The surface that the nanobody covered on this DUF1064 domain-containing protein from Alphaproteobacteria was a patch of strands with exposed hydrophobic side chains, bordered by loops and the end of a helix. All structures and binding effects described here were computed, and none was tested experimentally.

Target sequence: MTQQRMSAAEYRAGKSKIEKPRKFRNEPIVVDGRRYASKREAAYCEELIQLEKAGRIGGLELQKRFPLLGPTGEVICVYVADAAFFDHEQGRLRVIDVKGAPETEAFKLKRKMMRVLKGIEVEVVR

Starting nanobody: QVKLEESGGGLVQAGGSLRLSCAASERTSSNYAMAWFRQAPGAEREFVAVISNIIDYTYYADSVKGRFTISRDNAKVTVYLQMNNLKREDTAVYFCAVARYSRASREAEKYDYWGQGTQVTVSS

Backbone model:
Amino acid sequence: MTQQRMSAAEYRAGKSKIEKPRKFRNEPIVVDGRRYASKREAAYCEELIQLEKAGRIGGLELQKRFPLLGPTGEVICVYVADAAFFDHEQGRLRVIDVKGAPETEAFKLKRKMMRVLKGIEVEVVR
Amino acid sequence: QVKLEESGGGLVQAGGSLRLSCAASERTSSNYAMAWFRQAPGAEREFVAVISNIIDYTYYADSVKGRFTISRDNAKVTVYLQMNNLKREDTAVYFCAVARYSRASREAEKYDYWGQGTQVTVSS
Repeated sequence: MTQQRMSAAEYRAGKSKIEKPRKFRNEPIVVDGRRYASKREAAYCEELIQLEKAGRIGGLELQKRFPLLGPTGEVICVYVADAAFFDHEQGRLRVIDVKGAPETEAFKLKRKMMRVLKGIEVEVVR
Repeated sequence: QVKLEESGGGLVQAGGSLRLSCAASERTSSNYAMAWFRQAPGAEREFVAVISNIIDYTYYADSVKGRFTISRDNAKVTVYLQMNNLKREDTAVYFCAVARYSRASREAEKYDYWGQGTQVTVSS
């Protein structure tokens, strides 16, 4: 008897269906005229808006674009952060990415480029 | 290598105003965060103000908020500190600081380049 492909758990269950890669499905949502890529992003960013109104953060920008440049000045790619703001309590610029799914390799690279090229540590919020 | 030159310090009566300037060498880029710190004799270096180049935002220490204004000249890497309604407690050496890679912060250790300082003395 030869073993089937699949994880150990799926193998023991005797599954015969084609195993698909699990895709994280983010449903876009609109809150007060603001478009978000997911409910998780909306919940976090809407709270940031309230924190700004309360004076806890300042200069809030959503969907902040960061062109990432090569040595000759050409744009290699663009990183888009979910939010950027100055945190009054921590006294520093913060750049936020809200993730409901595992980080893709492309995101990991962009995060490293942000640190190396911009000196910005992107904070991942789950 | 960035060289920073502060100017505009001096002696002023309490309630008066001064405007500090900090010019950076032409080797700096518009991607730098710029800040002012100050140090009174026998005290630790204290954050005064920062202007972010990433977001359109300025941030101030509570002790100077409403009296001081930080600004920058987009044509050159020059930062200013307009100081109004000066108090004796504002007497200090004022330092300009630059953080490479756009990292605005109130923490002095986050800044890569510093000026020599300019003395501000507020008399009664």

Residues are numbered sequentially along each chain, not by an antibody scheme. In the starting model, the binder's CDR2 lay across the target's F66, F86 and L93, while CDR3 reached the H88 to G91 loop and the region around G119. Each candidate was made by editing the parent, the best binder up to that point.

The first candidate carried Y57T in CDR2, where tyrosine had rested on the target's G58, G59, F86 and H88 and hydrogen-bonded to H88. Modeling suggested a large loss of affinity. No reliable pose emerged, probably because threonine was too short to cover that surface.

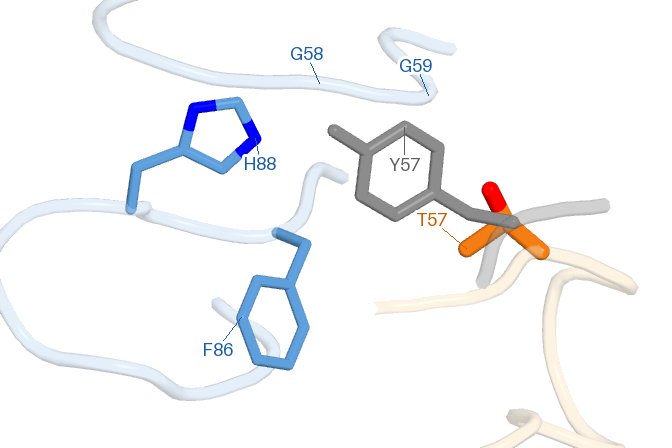
Y57T on the parent's pose near G58, G59, F86 and H88, with the old side chain gray, the new one orange and target residues blue. Here and below, any dashes link polar atoms that lie close in one sampled model; the text follows the consensus of the predictions, so the two can differ.

In I55M+R106D, the isoleucine had touched the target's G59, E61, A84, F85, F86 and L93, and the arginine had hydrogen-bonded to the backbone of H88, E89 and G91. The candidate was predicted to be a much poorer binder than the parent. It had no dependable pose, and either edit could have removed an anchor.

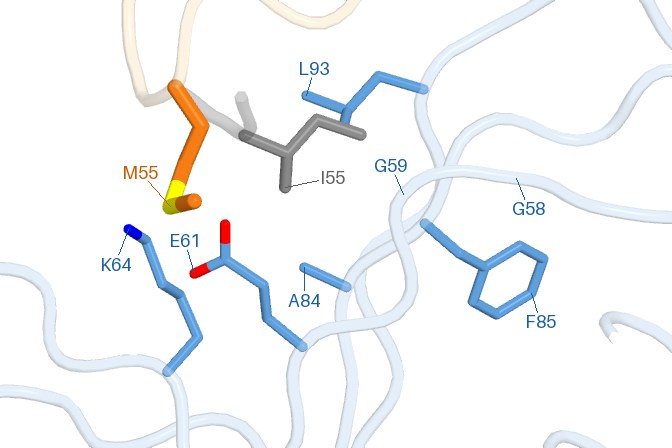
I55M on the parent's pose near the target's E61, A84, F85 and L93.

Y57E+R103K replaced the tyrosine on the target's F86 and H88 together with a CDR3 arginine lying against G119. The prediction flagged a severe drop in affinity. The binder could not be placed reliably; glutamate seemed ill suited to the ring's packing role, although the lysine may have contributed.

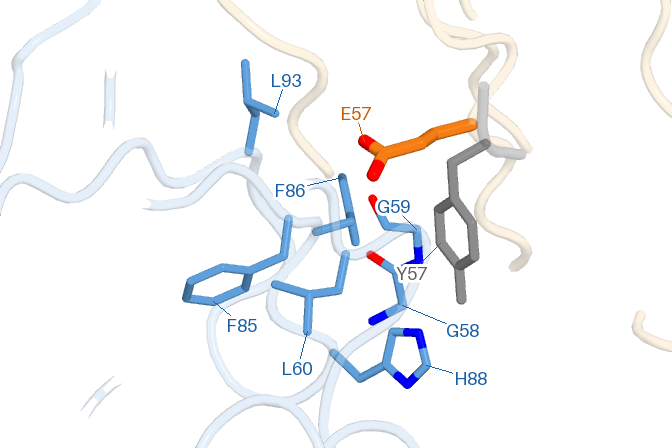
Y57E on the parent's pose near the target's G58, G59, F86 and H88.

S102W enlarged a CDR3 serine that had only grazed the target's L93. Grafting it onto the parent loosened the modeled grip. Tryptophan did pack against the target's K118, but its bulk may have suited the loop poorly.

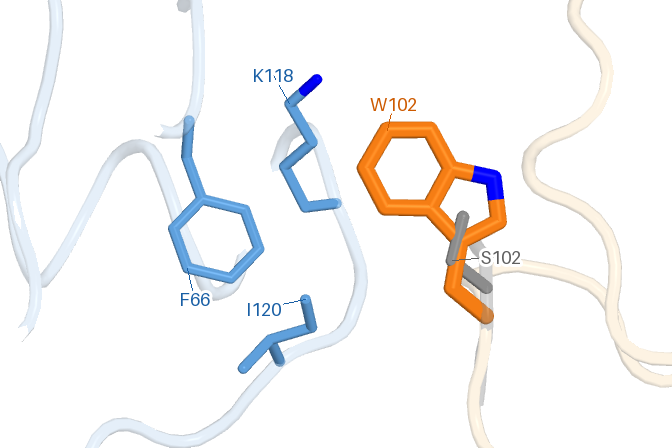
S102W with the target's F66, K118 and I120.

Y57N put a small amide in place of the ring covering the target's G58, G59, F86 and H88. Computed affinity moved sharply downward. Again no trustworthy pose appeared, suggesting that hydrogen-bonding ability could not substitute for a broad aromatic face.

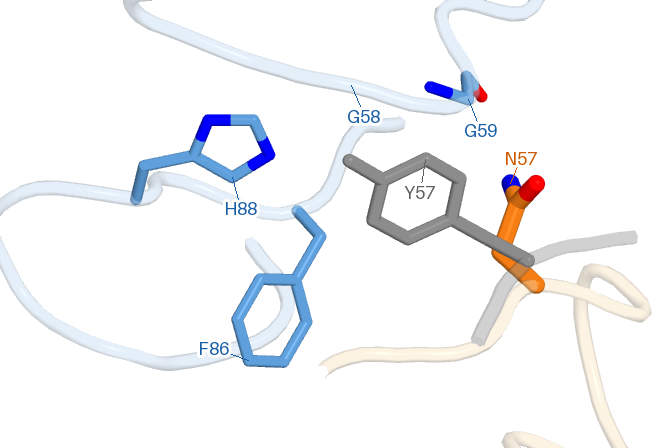
Y57N on the parent's pose near the target's G58, G59, F86 and H88.

R103Y exchanged the arginine against the target's G119 for an aromatic residue. This variant gained predicted affinity and became the parent. Tyrosine packed on the target's R92, L93 and I120, plausibly a better match for those hydrocarbon surfaces, although the binder's Y101 lost its packing on K118.

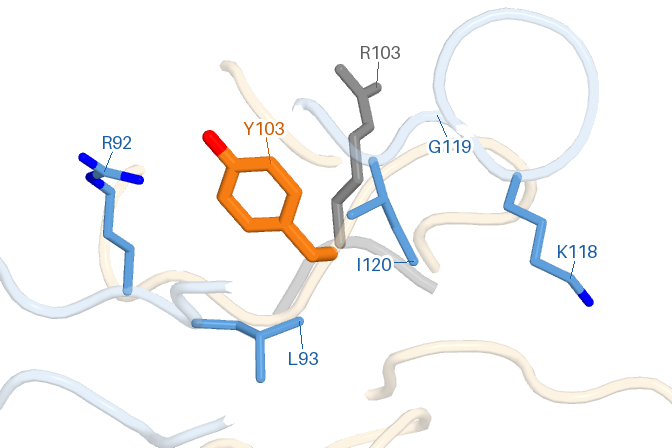
R103Y with the target's R92, L93, G119 and I120.

D56R reversed the charge of a CDR2 residue whose backbone had hydrogen-bonded to the target's E61. Modeling suggested that much affinity was lost. Arginine found no stable partner and the pose shifted, separating the binder's V50 and I54 from the target's F86 and I120, respectively. The damage seemed to spread well beyond the edited site.

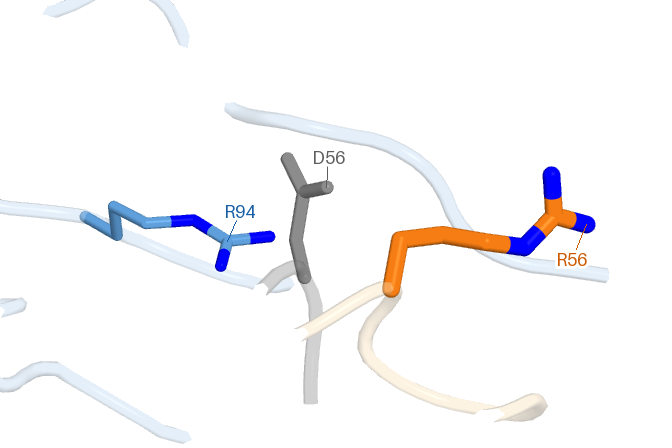
D56R near the target's R94, with the parent laid onto the new pose.

Y101P replaced a CDR3 tyrosine that by then only brushed the target's K118 and G119. The result was a better predicted binder, and it became the parent. Proline and the neighboring R100 packed on the target's G119, and the binder's S102 hydrogen-bonded to that glycine's backbone. Proline's rigidity may have shaped the loop for this pairing, outweighing the loss of the D56 bond to the target's E61 and of A104 packing on its F86.

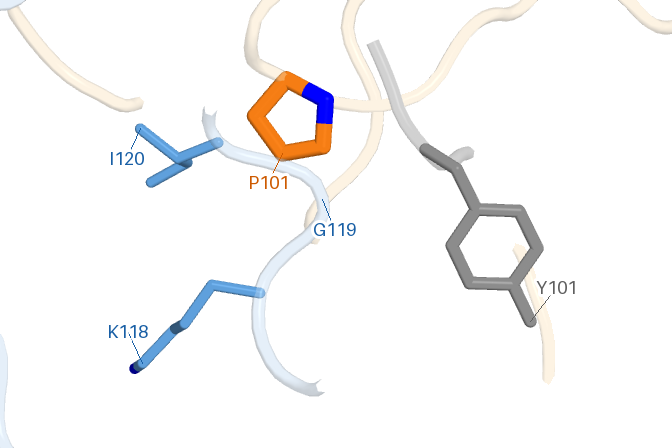
Y101P near the target's K118, G119 and I120, with the parent laid onto the new pose.

A104W+S105Q enlarged two CDR3 residues that had hydrogen-bonded to the backbone of the target's L93 and G91, respectively. The model flagged a large affinity loss. Tryptophan reached the target's F86, but both bonds disappeared, as did the binder's V50 contact with F86 and its S102 backbone pairing with G119. The added bulk probably pried the loop away.

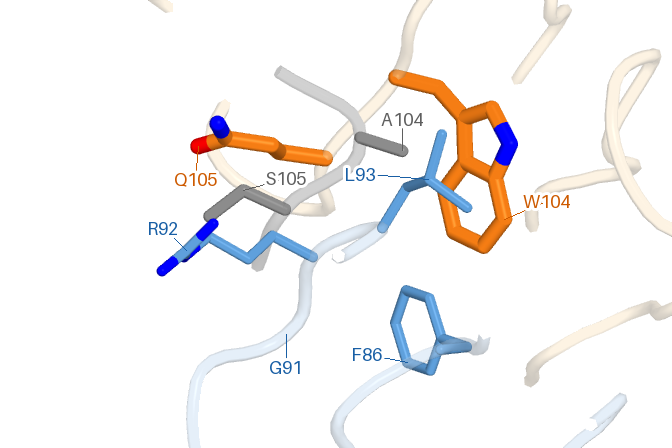
A104W+S105Q with the target's F86, G91, R92 and L93.

Y103R restored the original arginine where tyrosine now barely reached the target's E121. This left the modeled grip about the same, and the parent was kept. Arginine skimmed the target's G119; the binder's D56 regained its bond to E61, while R100 and S102 lost their hold on G119. Tyrosine's earlier advantage apparently depended on the surrounding loop.

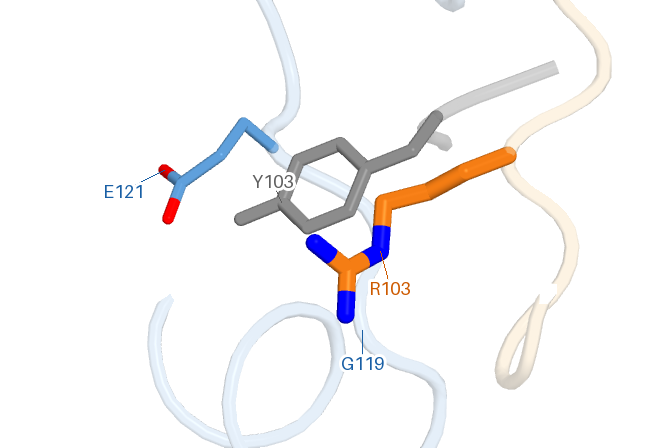
Y103R with the target's G119 and E121.

S52N+I54R altered a CDR2 serine at the edge of the target's L93 and an isoleucine that packed on F66 and L93, its backbone bonded to K64. Predicted affinity fell steeply. No convincing pose remained, perhaps because a charge had entered a hydrophobic patch, though the two edits were not separated.

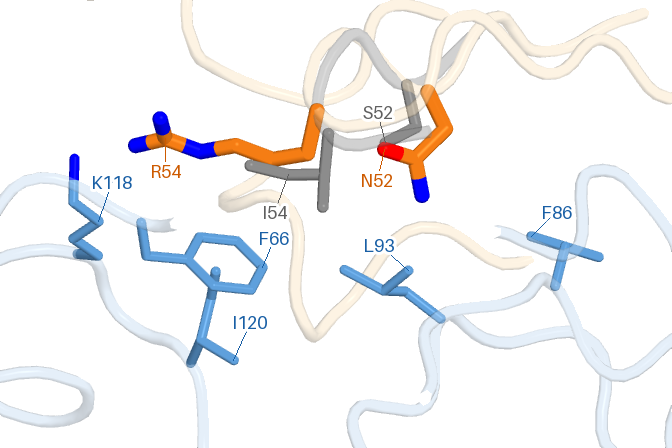
S52N+I54R with the target's F66, F86, L93 and I120.

S52R+P101K placed long cations at the serine beside the target's L93 and the proline on its G119. The variant was expected to lose much of its affinity. It lacked a reliable pose, which could reflect crowding at L93, a slacker CDR3, or both.

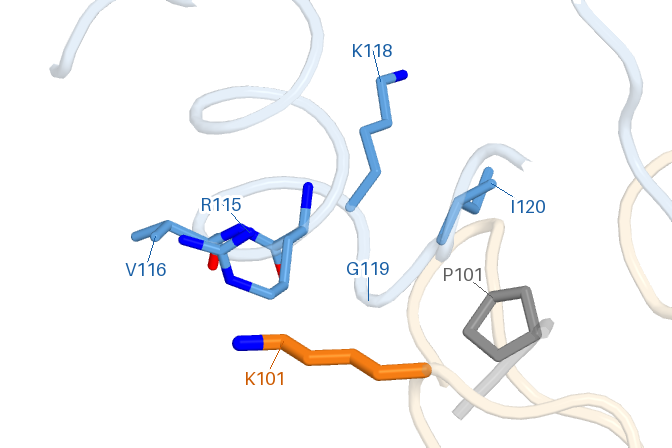
P101K on the parent's pose near the target's K118, G119 and I120.

S52D+I54V changed the same serine beside the target's L93 and the isoleucine on F66 and L93. Modeling suggested a gain in affinity, and the pair was carried forward. Aspartate packed on L93, while valine kept the hydrophobic contacts and the backbone bond to K64. The binder's Y103 gained a hydrogen bond to the target's E121, and S102 lost one to G119. The fit may have become snugger, but neither edit could be credited alone.

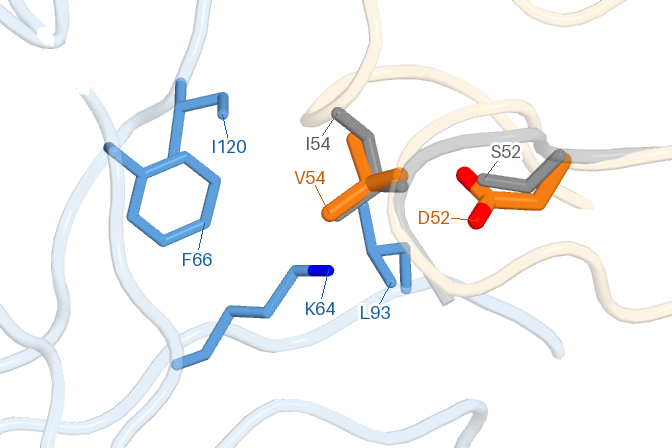
S52D+I54V with the target's K64, F66, L93 and I120.

P101R+S105M replaced the proline, now on the target's G119 and I120, and a serine resting on R92. The candidate was computed to bind far more weakly than the parent. Both new side chains made only glancing contact, and the binder's R100 and S102 came away from the target's G119 and E121, respectively, consistent with a less well-ordered CDR3.

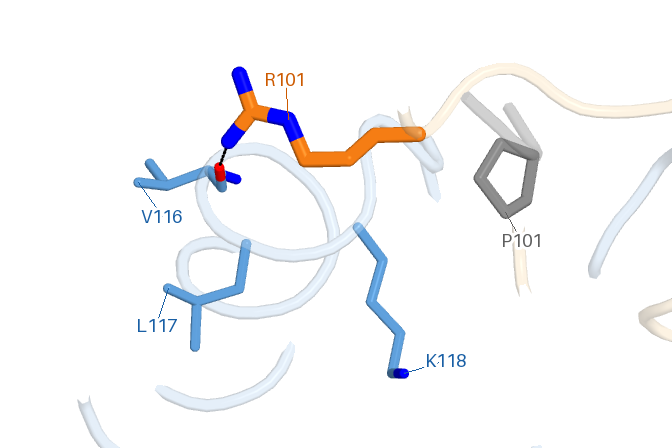
P101R near the target's V116, L117 and K118, with the parent laid onto the new pose.

N31R+N53G edited asparagines in CDR1 and CDR2, neither in steady contact with the target. The prediction pointed to an affinity gain, making this the parent. The new residues also stayed clear of the target, so direct contacts did not explain the result. Elsewhere, the binder's V54 and I55 packed on the target's K64 and R100 bonded to the R115 backbone, while the V54 bond to K64, I55 packing on F86 and P101 packing on I120 were lost.

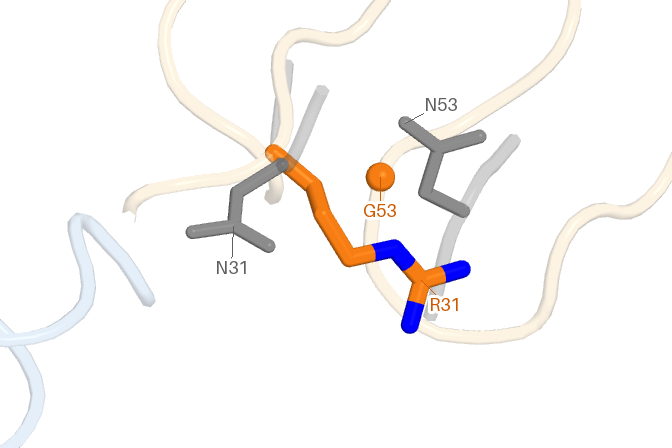
N31R+N53G, with no target residue close enough to be drawn.

Y57F+P101G removed the hydroxyl from the tyrosine bonded to the target's H88 and replaced the proline on K118 and G119. Together they greatly loosened the modeled grip. No credible pose was found; the missing hydroxyl, glycine's flexibility, or both could have been responsible.

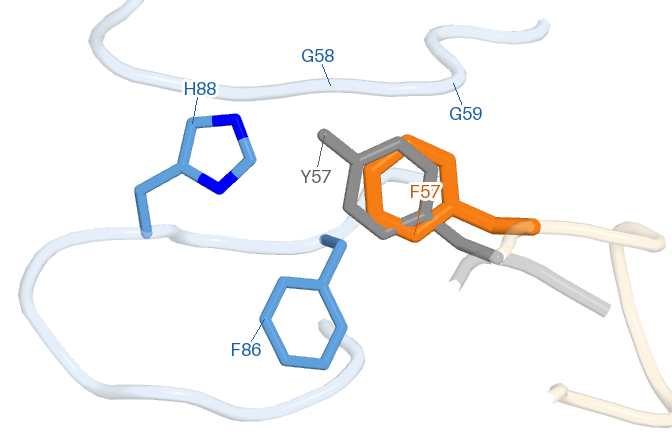
Y57F with the target's G58, G59, F86 and H88.

The best design overall thus carried N31R+S52D+N53G+I54V+Y101P+R103Y. It had a confidently modeled interface and was predicted to bind far better than the starting nanobody.

Final sequence: QVKLEESGGGLVQAGGSLRLSCAASERTSSRYAMAWFRQAPGAEREFVAVIDGVIDYTYYADSVKGRFTISRDNAKVTVYLQMNNLKREDTAVYFCAVARPSYASREAEKYDYWGQGTQVTVSS

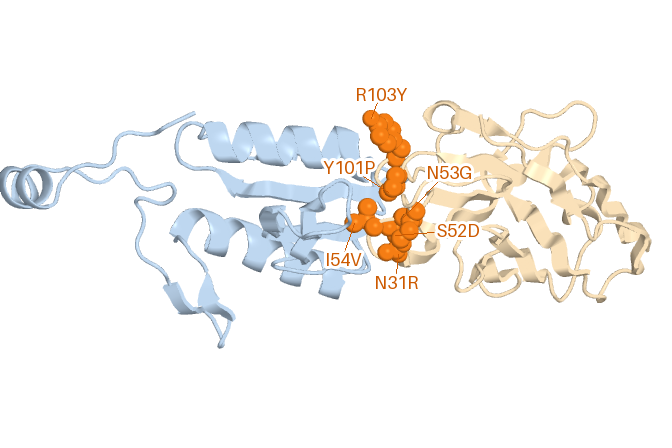
The final complex, with the target pale blue, the binder pale orange and side chains differing from the start as orange spheres.

For this target, the predictions favored branched hydrophobic residues at binder positions 54 and 55 against the target's F66, A84, F85 and L93, with aspartate accommodated at 52. They favored tyrosine at 57 over the target's F86 and H88, supported by the unedited V50 and Y59. In CDR3, the preferred arrangement followed the target's backbone: proline at 101, small residues at 102, 104 and 105 to bond with G119, L93 and G91, and arginine at 106 along the H88 to G91 loop. Position 103 accepted tyrosine or arginine once the proline was present. The models argued against small polar residues at 57, arginine at 56 and tryptophan at 102. Less certainly, because the edits came in pairs, they also disfavored arginine at 52 or 54, bulk at 104 and 105, and replacing I55, P101 or R106.